# Mutational analysis of a minibinder against an SRPBCC domain protein

The target was an SRPBCC domain-containing protein from Bacteroidota: MKSYSQSVKIYGSNEAIFKALTLRIDKWWGEVNHPITGPETVFRVSFGEAYWGFKVIDFTPNIRITWECIESNQVHAGLKGIKEEWLGTKLHWNILEEDDSVSRVDFLHEGLVPAFNCYDVCSSAWDFFITDSLKSYVEEGIGKPEK

The starting design was a 76-residue minibinder: NLEEERRRVLSRFFGAVRQGRGPEAAAAIREQKELMKRDPELRRKAVSIILAYYPGASEEARRILREVLEELEALQ

Here is the predicted structure of the unmutated complex.
Amino acid sequence: MKSYSQSVKIYGSNEAIFKALTLRIDKWWGEVNHPITGPETVFRVSFGEAYWGFKVIDFTPNIRITWECIESNQVHAGLKGIKEEWLGTKLHWNILEEDDSVSRVDFLHEGLVPAFNCYDVCSSAWDFFITDSLKSYVEEGIGKPEK
Amino acid sequence: NLEEERRRVLSRFFGAVRQGRGPEAAAAIREQKELMKRDPELRRKAVSIILAYYPGASEEARRILREVLEELEALQ
């Protein structure tokens, strides 16, 4: 079974994208308790009662970053058996700069597979947050995060 | 290709549903009626999104989401 992956072209520099994935996660995805400040940073992303804790396990400025899910409290009122499904999964972000103002972001959520109860919702959420919210934030300064 | 088209439809639908924008959520499905008819997996994913968000939706959004759910079920 294949892990969720996504690739998106973003009209922006690798530096702008890396800042979005570290310092400005709350501008395109969800509320954070503090920004990523370097390797080994432990941080939490929240969506109301739902939250995930992550540890940064690969930190290569402007090129790639990996978040490992070390805490999982996933909540969707209409779904069951999803609370800890993200625990132990890894979120790999790779940035390929194609020229001065165009980059491609390759995302792999290692371990997020169709067998998960959350997969239909989580994959749809990633489609939206990566190809719409993150892209719009980097390109236009207007993200669409969860409040 | 077909996978990209499916992702684009679901992304639009997901975005509208999570923001409580019932009319736009309905439009996302209704404008793609032929695709919805031919693709049971796409319909299943749309239903899953509705069910995940329905309990927390406003009364107005719930009415529209019920209509969309009925429309999806009728496309079998």
């Amino acid at each position: 079974m294949k892990s969720y992956s996504q690739s998106v072209k973003i009209y922006g520099s690798n530096e702008a994208i890396f800042k979005a994935l570290t310092l400005r996660i709350d501008k395109w995805w969800g509320e954070v308790n503090h920004p990523i400040t370097g390797p080994e940073t432990v941080f939490r992303v929240s969506f109301g009662e739902a939250y995930w804790g992550f540890k940064v396990i690969d930190f290569t400025p402007n090129i790639r970053i990996t978040w490992e899910c070390i805490e999982s409290n996933q909540v969707h009122a209409g779904l069951k058996g999803i609370k800890e499904e993200w625990l132990g999964t890894k979120l790999h972000w790779n940035i390929l700069e194609e020229d001065d103002s165009v980059s491609r972001v390759d995302f792999l959520h290692e371990g997020l597979v169709p067998a998960f109860n959350c997969y239909d919702v989580c994959s749809s959420a990633w489609d939206f947050f990566i190809t719409d919210s993150l892209k719009s934030y980097v390109e236009e300064g207007i993200g669409k995060p969860e409040k | 290709n077909l996978e990209e088209e499916r992702r684009r439809v679901l992304s639009r639908f997901f975005g509208a549903v999570r923001q409580g924008r019932g009319p736009e959520a309905a439009a996302a499905i209704r404008e793609q009626k032929e695709l919805m008819k031919r693709d049971p997996e796409l319909r299943r994913k749309a239903v899953s999104i509705i069910l995940a968000y329905y309990p927390g939706a406003s009364e107005e959004a719930r009415r529209i989401l019920r209509e969309v759910l009925e429309e999806l079920e009728a496309l079998q």

The site centred on a target helix running through Asp120, Ser124, Asp127 and Phe128, with the target's His76–Leu79 loop and Glu146 nearby. The binder met it with helices 1 and 3. Each variant was compared with its parent, the best design up to that point. All structures and outcomes were computed, and no affinity was measured.

## 1. p.Ser11Gly and p.Phe14Tyr

Predicted affinity with p.Ser11Gly and p.Phe14Tyr improved over the starting design. In binder helix 1, Tyr14 kept the phenylalanine's packing against target Ser124, Ala125, Phe128 and Phe129, while Gly11, like the serine, only grazed the target. Binder Arg7 gained a salt bridge to target Asp127 and a hydrogen bond to Tyr4. Neither mutation could be credited alone, and both were carried forward.

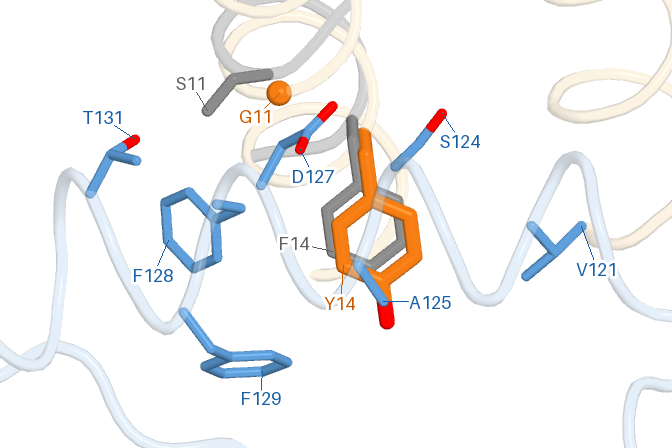
The p.Phe14Tyr and p.Ser11Gly mutations near target Ser124, Asp127, Phe128 and Phe129, with old side chains gray, new ones orange and target residues blue. Dashes in these pictures mark polar contacts in a single prediction; only those that persist from model to model count as bonds in the text.

## 2. p.Tyr14Phe and p.Ile49Met

With p.Tyr14Phe and p.Ile49Met, the binder was predicted to rank far below the parent. No reliable binding arrangement emerged. Binder Ile49, in helix 3, had lain lightly against target Asp120, Val121 and Ser124. Since the starting design accommodated Phe14, the longer methionine was a plausible cause, although its effect was not isolated.

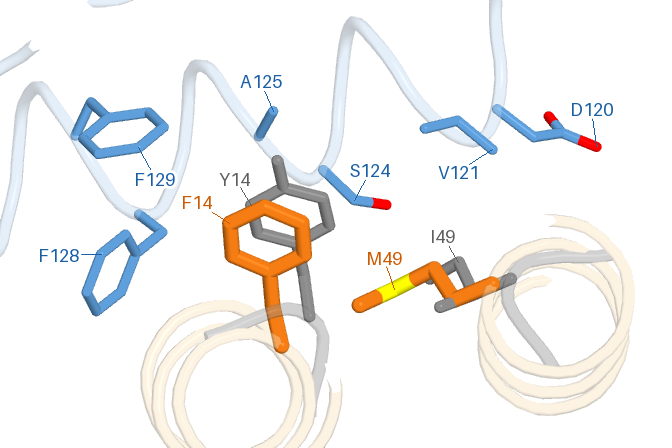
The p.Tyr14Phe and p.Ile49Met mutations near target Asp120, Val121, Ser124 and Phe128.

## 3. p.Arg7Phe and p.Pro55Glu

For p.Arg7Phe and p.Pro55Glu, computed binding went down sharply. Binder Phe7 rested against target Gln6 and Asp127 but could not reproduce the arginine's salt bridge or hydrogen bonds. In helix 3, Glu55 kept the proline's contact with target Ala77 but not Gly78, and binder Ala52 lost its backbone hydrogen bond to that glycine. Either region could have been responsible.

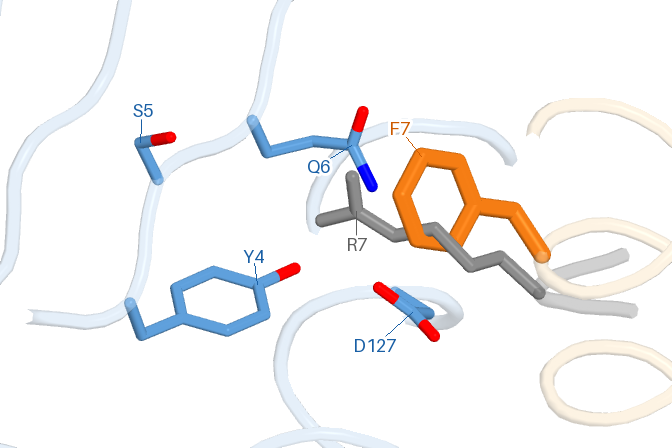
The p.Arg7Phe mutation beside target Tyr4, Ser5, Gln6 and Asp127.

## 4. p.Leu10Trp and p.Arg18Ser

After p.Leu10Trp and p.Arg18Ser, the modelled complex stayed about as stable as before. In binder helix 1, Trp10 packed against target Ser124, which leucine had only brushed. Ser18 gave up the salt bridge to target Glu146, and binder Tyr14 hydrogen-bonded to that glutamate instead. Gains may have offset losses, and the parent was retained.

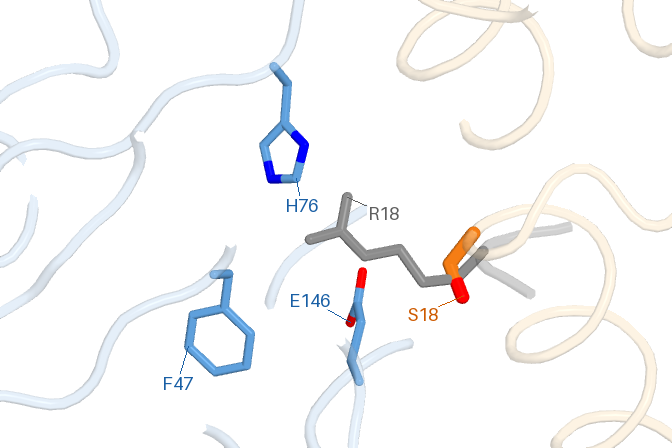
The p.Arg18Ser mutation near target Phe47, His76 and Glu146.

## 5. p.Tyr14Ile

The p.Tyr14Ile mutation yielded a binder expected to grip the target far less firmly, and no dependable bound structure was obtained. Isoleucine is hydrophobic, but it is short and branches near the backbone. It probably could not cover target Ser124, Ala125, Phe128 and Phe129 as the flat ring had.

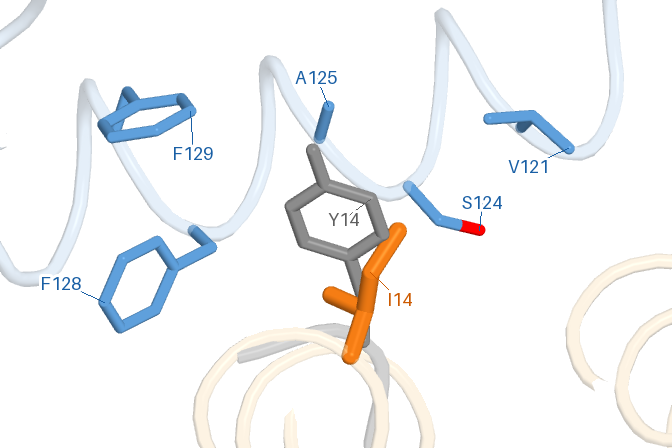
The p.Tyr14Ile mutation facing target Ser124, Ala125, Phe128 and Phe129.

## 6. p.Gly15Ser and p.Gly56Tyr

With p.Gly15Ser and p.Gly56Tyr, predicted affinity was greatly diminished. Both binder glycines had made only slight contact. Ser15 now packed against target Phe128, and Tyr56 against Ala77, also hydrogen-bonding to its backbone. However, binder Ala52 and Tyr53 lost their hydrogen bonds to target Gly78 and His76, suggesting that the added bulk unsettled the fit against this loop.

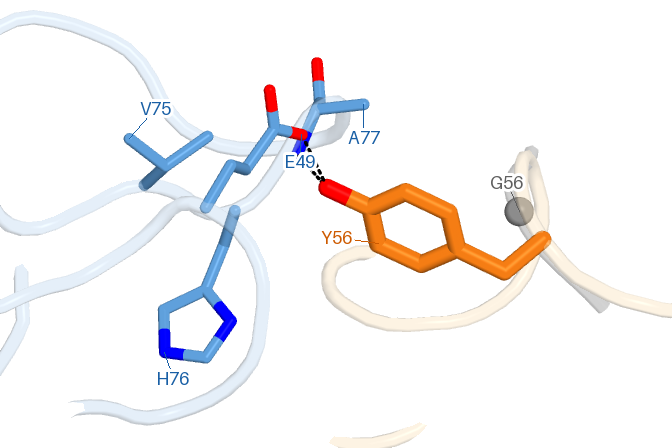
The p.Gly56Tyr mutation near target Val75, His76 and Ala77.

## 7. p.Arg7Tyr and p.Tyr53Met

Carrying p.Arg7Tyr and p.Tyr53Met, the binder likely ranked alongside the parent, which was kept. Binder Tyr7 packed against target Gln6 and Asp127 without the arginine's polar bonds, and Met53 lost the tyrosine's contacts with target His76 and Val121. Those interactions thus appeared dispensable here, which shifted suspicion in variant 3 towards p.Pro55Glu.

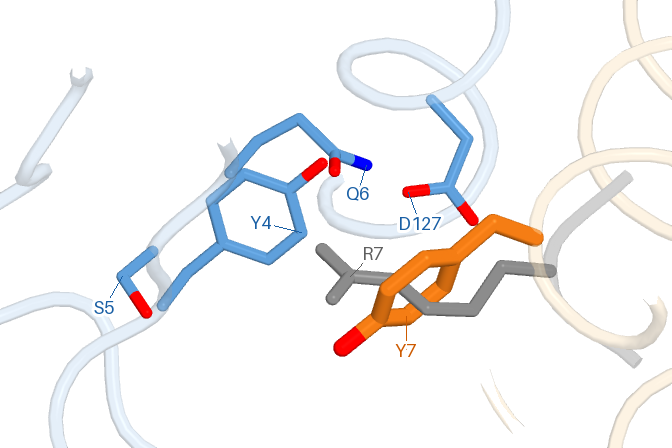
The p.Arg7Tyr mutation beside target Tyr4, Ser5, Gln6 and Asp127.

## 8. p.Gly11Trp

On introduction of p.Gly11Trp, predicted binding fell steeply. Where the binder's glycine had scarcely met the target, tryptophan pressed against Asp127, Phe128 and Thr131, and binder Arg7 lost its hydrogen bonds to target Tyr4 and Ser5. The large ring probably hindered the close approach of helix 1.

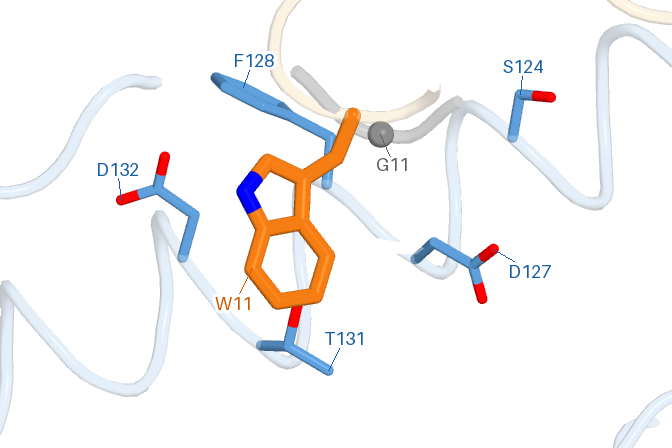
The p.Gly11Trp mutation near target Asp127, Phe128 and Thr131.

## 9. p.Leu10Ala and p.Ala16His

Owing to p.Leu10Ala and p.Ala16His, the modelled complex strengthened greatly. Binder Ala10 still only skimmed target Ser124, and position 16 made no persistent contact before or after. The gains lay in helix 3, where Lys45 packed against target Asp120 and hydrogen-bonded to Ser123, and Ile49 met Val121. The pair may have indirectly changed how the helices sat, and both mutations were carried forward.

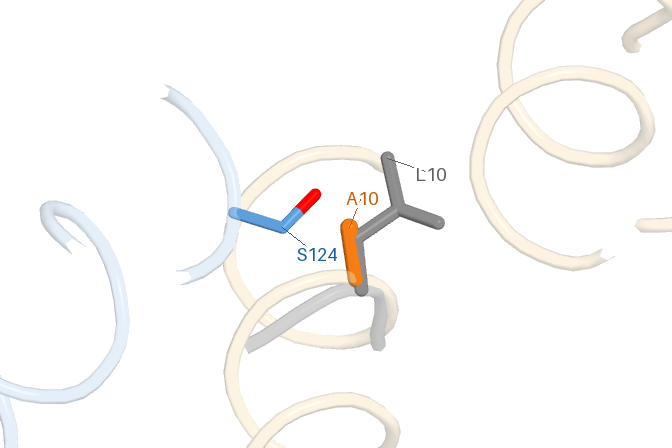
The p.Leu10Ala mutation beside target Ser124.

## 10. p.Tyr14His and p.Lys45Arg

Together, p.Tyr14His and p.Lys45Arg gave a binder predicted to hold the target much more weakly. The smaller, more polar His14 hydrogen-bonded to the backbone of target Ala125 but no longer packed against Phe128 or Phe129. Binder Arg45 preserved the charge but lost the lysine's close contacts with target Asp120 and Ser123. Either loss could have contributed.

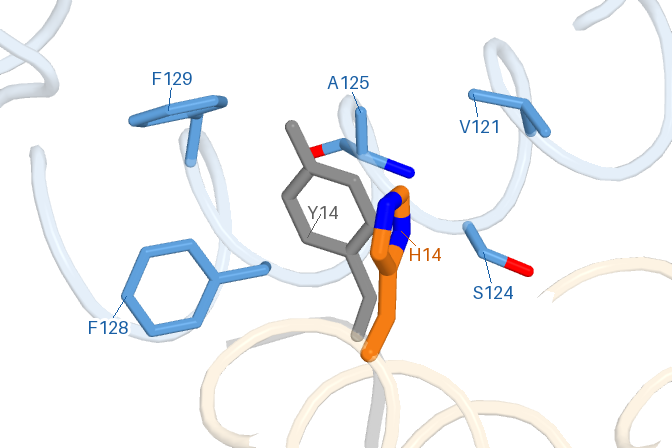
The p.Tyr14His mutation facing target Val121, Ser124, Ala125, Phe128 and Phe129.

## 11. p.Tyr14Trp

Predicted affinity with p.Tyr14Trp diminished relative to the parent. Tryptophan covered the same target residues as tyrosine, but binder Ile49 lost its packing against target Val121 and Ser124, and binder Glu41 approached the similarly charged target Asp120. The larger ring may have displaced helix 3.

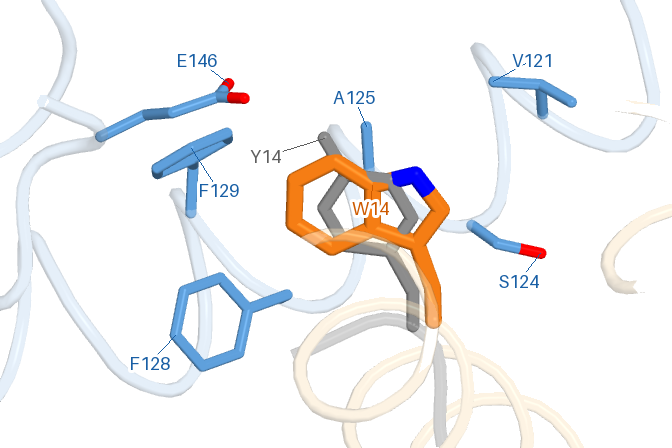
The p.Tyr14Trp mutation near target Ser124, Ala125, Phe128, Phe129 and Glu146.

## 12. p.Leu51Gln

With p.Leu51Gln, the binder was expected to rank above the parent. This helix 3 position made only glancing contact with target Gly78 in both designs, and binder Ile49 stopped packing against target Val121. A polar side chain may suit the interface rim, but the contacts did not explain the gain. This variant became the parent.

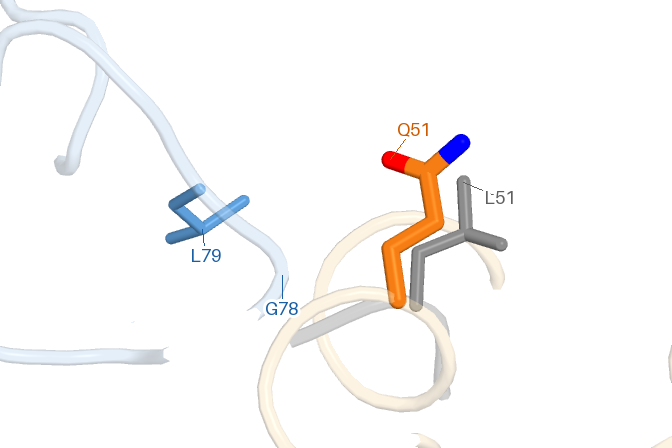
The p.Leu51Gln mutation near target Gly78 and Leu79.

## 13. p.Gln19Ile and p.Lys45Asn

For p.Gln19Ile and p.Lys45Asn, computed binding went down. Ile19, in binder helix 1, lost the glutamine's faint contact with target Phe128. Binder Asn45 traded the hydrogen bond to target Ser123 for bonds to Ser124 and the Asp120 backbone. Removing a positive charge beside that aspartate may have been costly, although this was not tested alone.

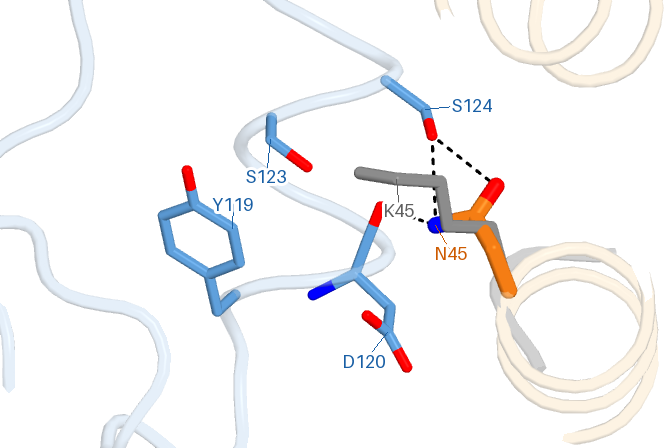
The p.Lys45Asn mutation near target Asp120, Ser123 and Ser124.

## 14. p.Gln19Arg and p.Leu69Ala

Owing to p.Gln19Arg and p.Leu69Ala, the complex was predicted to weaken. Binder Arg19 gained a hydrogen bond to the backbone of target Pro145, while position 69, in helix 4, remained out of steady contact. Binder Ala52 lost its packing against target His76 and binder Glu41 neared target Asp120, which may have outweighed the new bond.

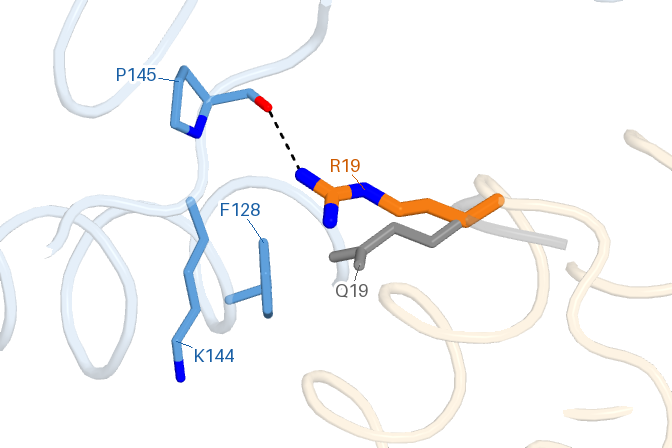
The p.Gln19Arg mutation near target Phe128, Lys144 and Pro145.

## 15. p.Ala10Tyr and p.Tyr14Ile

The combination of p.Ala10Tyr and p.Tyr14Ile yielded a binder with a far looser predicted grip. Binder Ile14 packed only against target Ser124, abandoning Ala125, Phe128 and Phe129, and Tyr10 touched Ser124 as faintly as alanine had. Consistent with variant 5, the missing ring at position 14 was the likely cause, and a ring one turn away did not replace it.

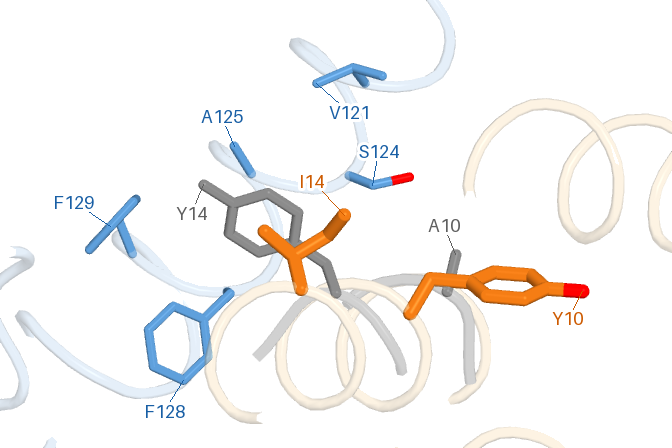
The p.Tyr14Ile and p.Ala10Tyr mutations near target Ser124, Ala125, Phe128 and Phe129.

## 16. p.Glu34Pro

Predicted affinity with p.Glu34Pro stayed at about the parent's level. Position 34, in binder helix 2, had no lasting target contact with either residue. Proline often disrupts helices, but any distortion apparently spared the interface. The mutation was not kept.

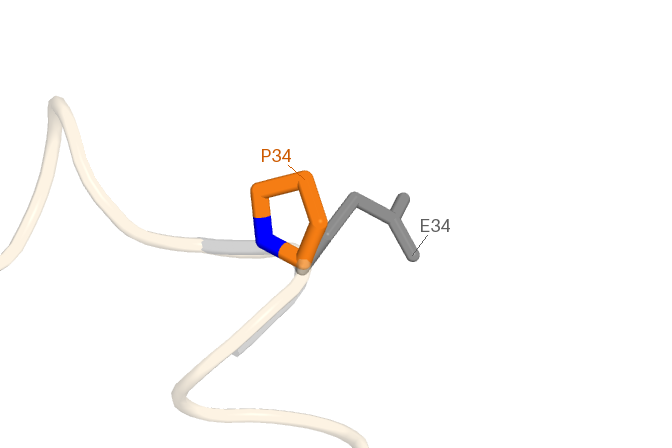
The p.Glu34Pro mutation, with no target residue close enough to be drawn.

## 17. p.Gln19Arg and p.Lys45Asn

With p.Gln19Arg and p.Lys45Asn, the binder likely ranked below the parent. Binder Arg19 packed against target Phe128 and hydrogen-bonded to the Lys144 and Pro145 backbones, while Asn45 again bonded to target Asp120 and Ser124. These bonds apparently did not compensate for losses that included the lysine's charge and the packing of binder Ala52 against target His76.

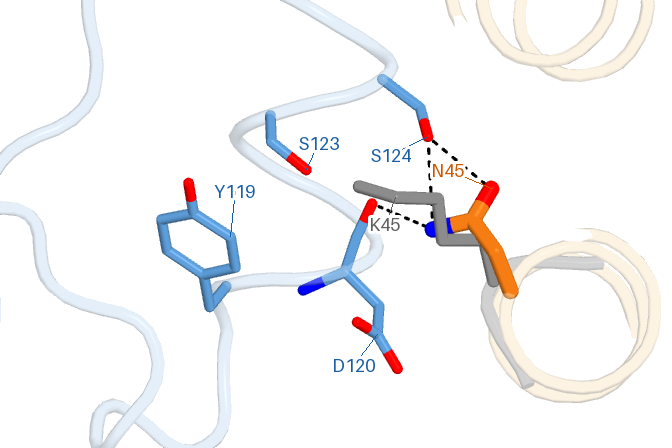
The p.Lys45Asn mutation beside target Tyr119, Asp120, Ser123 and Ser124.

## 18. p.Gln19Arg

For p.Gln19Arg alone, modelled binding dropped sharply. The arginine left target Phe128 and merely brushed Lys144 and Pro145. As in both earlier Arg19 variants, binder Ala52 lost its packing against target His76, suggesting a shift felt across the interface. The milder declines in those variants may have reflected the backbone hydrogen bonds absent here.

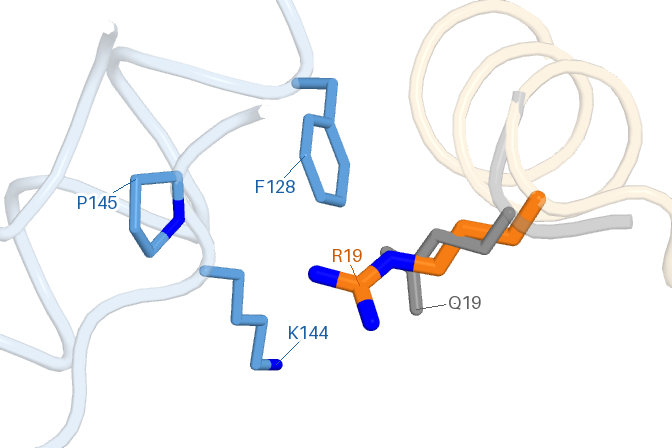
The p.Gln19Arg mutation alongside target Phe128, Lys144 and Pro145.

## 19. p.Gly11Ala and p.Tyr53Phe

After p.Gly11Ala and p.Tyr53Phe, the complex was predicted to hold much as before, and the parent stood. Binder Ala11 packed against target Asp127 and Phe128, so a methyl group seemed to fit where tryptophan had not. Binder Phe53 preserved the packing against target His76, suggesting little need for the hydroxyl.

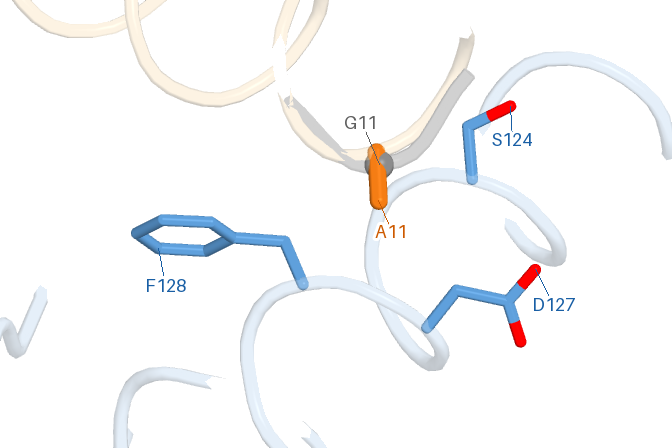
The p.Gly11Ala mutation near target Ser124, Asp127 and Phe128.

## Final design and requirements of the site

Variant 12 was the best design overall, combining p.Leu10Ala, p.Ser11Gly, p.Phe14Tyr, p.Ala16His and p.Leu51Gln. It had a confidently modelled interface and was predicted to bind far better than the starting design.

Its sequence was: NLEEERRRVAGRFYGHVRQGRGPEAAAAIREQKELMKRDPELRRKAVSIIQAYYPGASEEARRILREVLEELEALQ

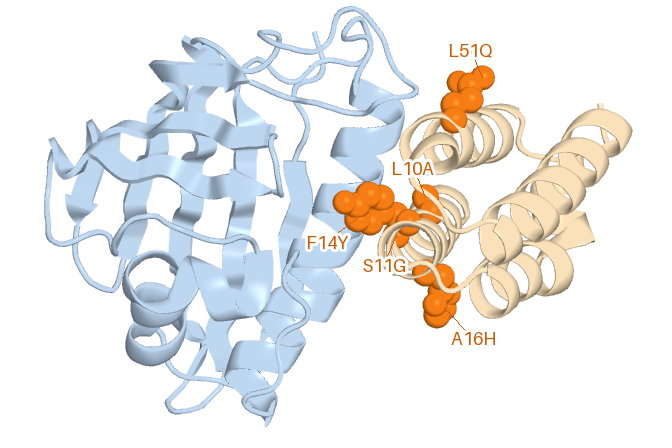
The final complex, with the target pale blue, the binder pale orange and side chains that differ from the start as orange spheres.

The predictions favored an aromatic ring at binder position 14, preferably tyrosine, lying across target Ser124, Ala125, Phe128 and Phe129. They also favored a small residue at position 11, and the pairing of Ala10 with His16. On helix 3, the preferred arrangement placed Lys45 and Ser48 at target Asp120, Ile49 at Ser124, and Ala52 and Pro55 against the His76–Leu79 loop, with polar Gln51 at the rim. Much of that support came from paired mutations, and Ser48 and Ala52 were never varied. Binder Arg7 and Arg18 formed salt bridges to target Asp127 and Glu146, but, like Tyr53, each could be replaced in a paired variant with little predicted change.

The clearest choices to avoid were isoleucine or tryptophan at binder position 14, tryptophan at 11 and arginine at 19. Replacing Lys45, Ile49, Pro55 or the glycines at 15 and 56 was disfavored only in combinations. Overall, the predictions favored a close fit of both binder helices over added bulk or extra hydrogen bonds at the edges.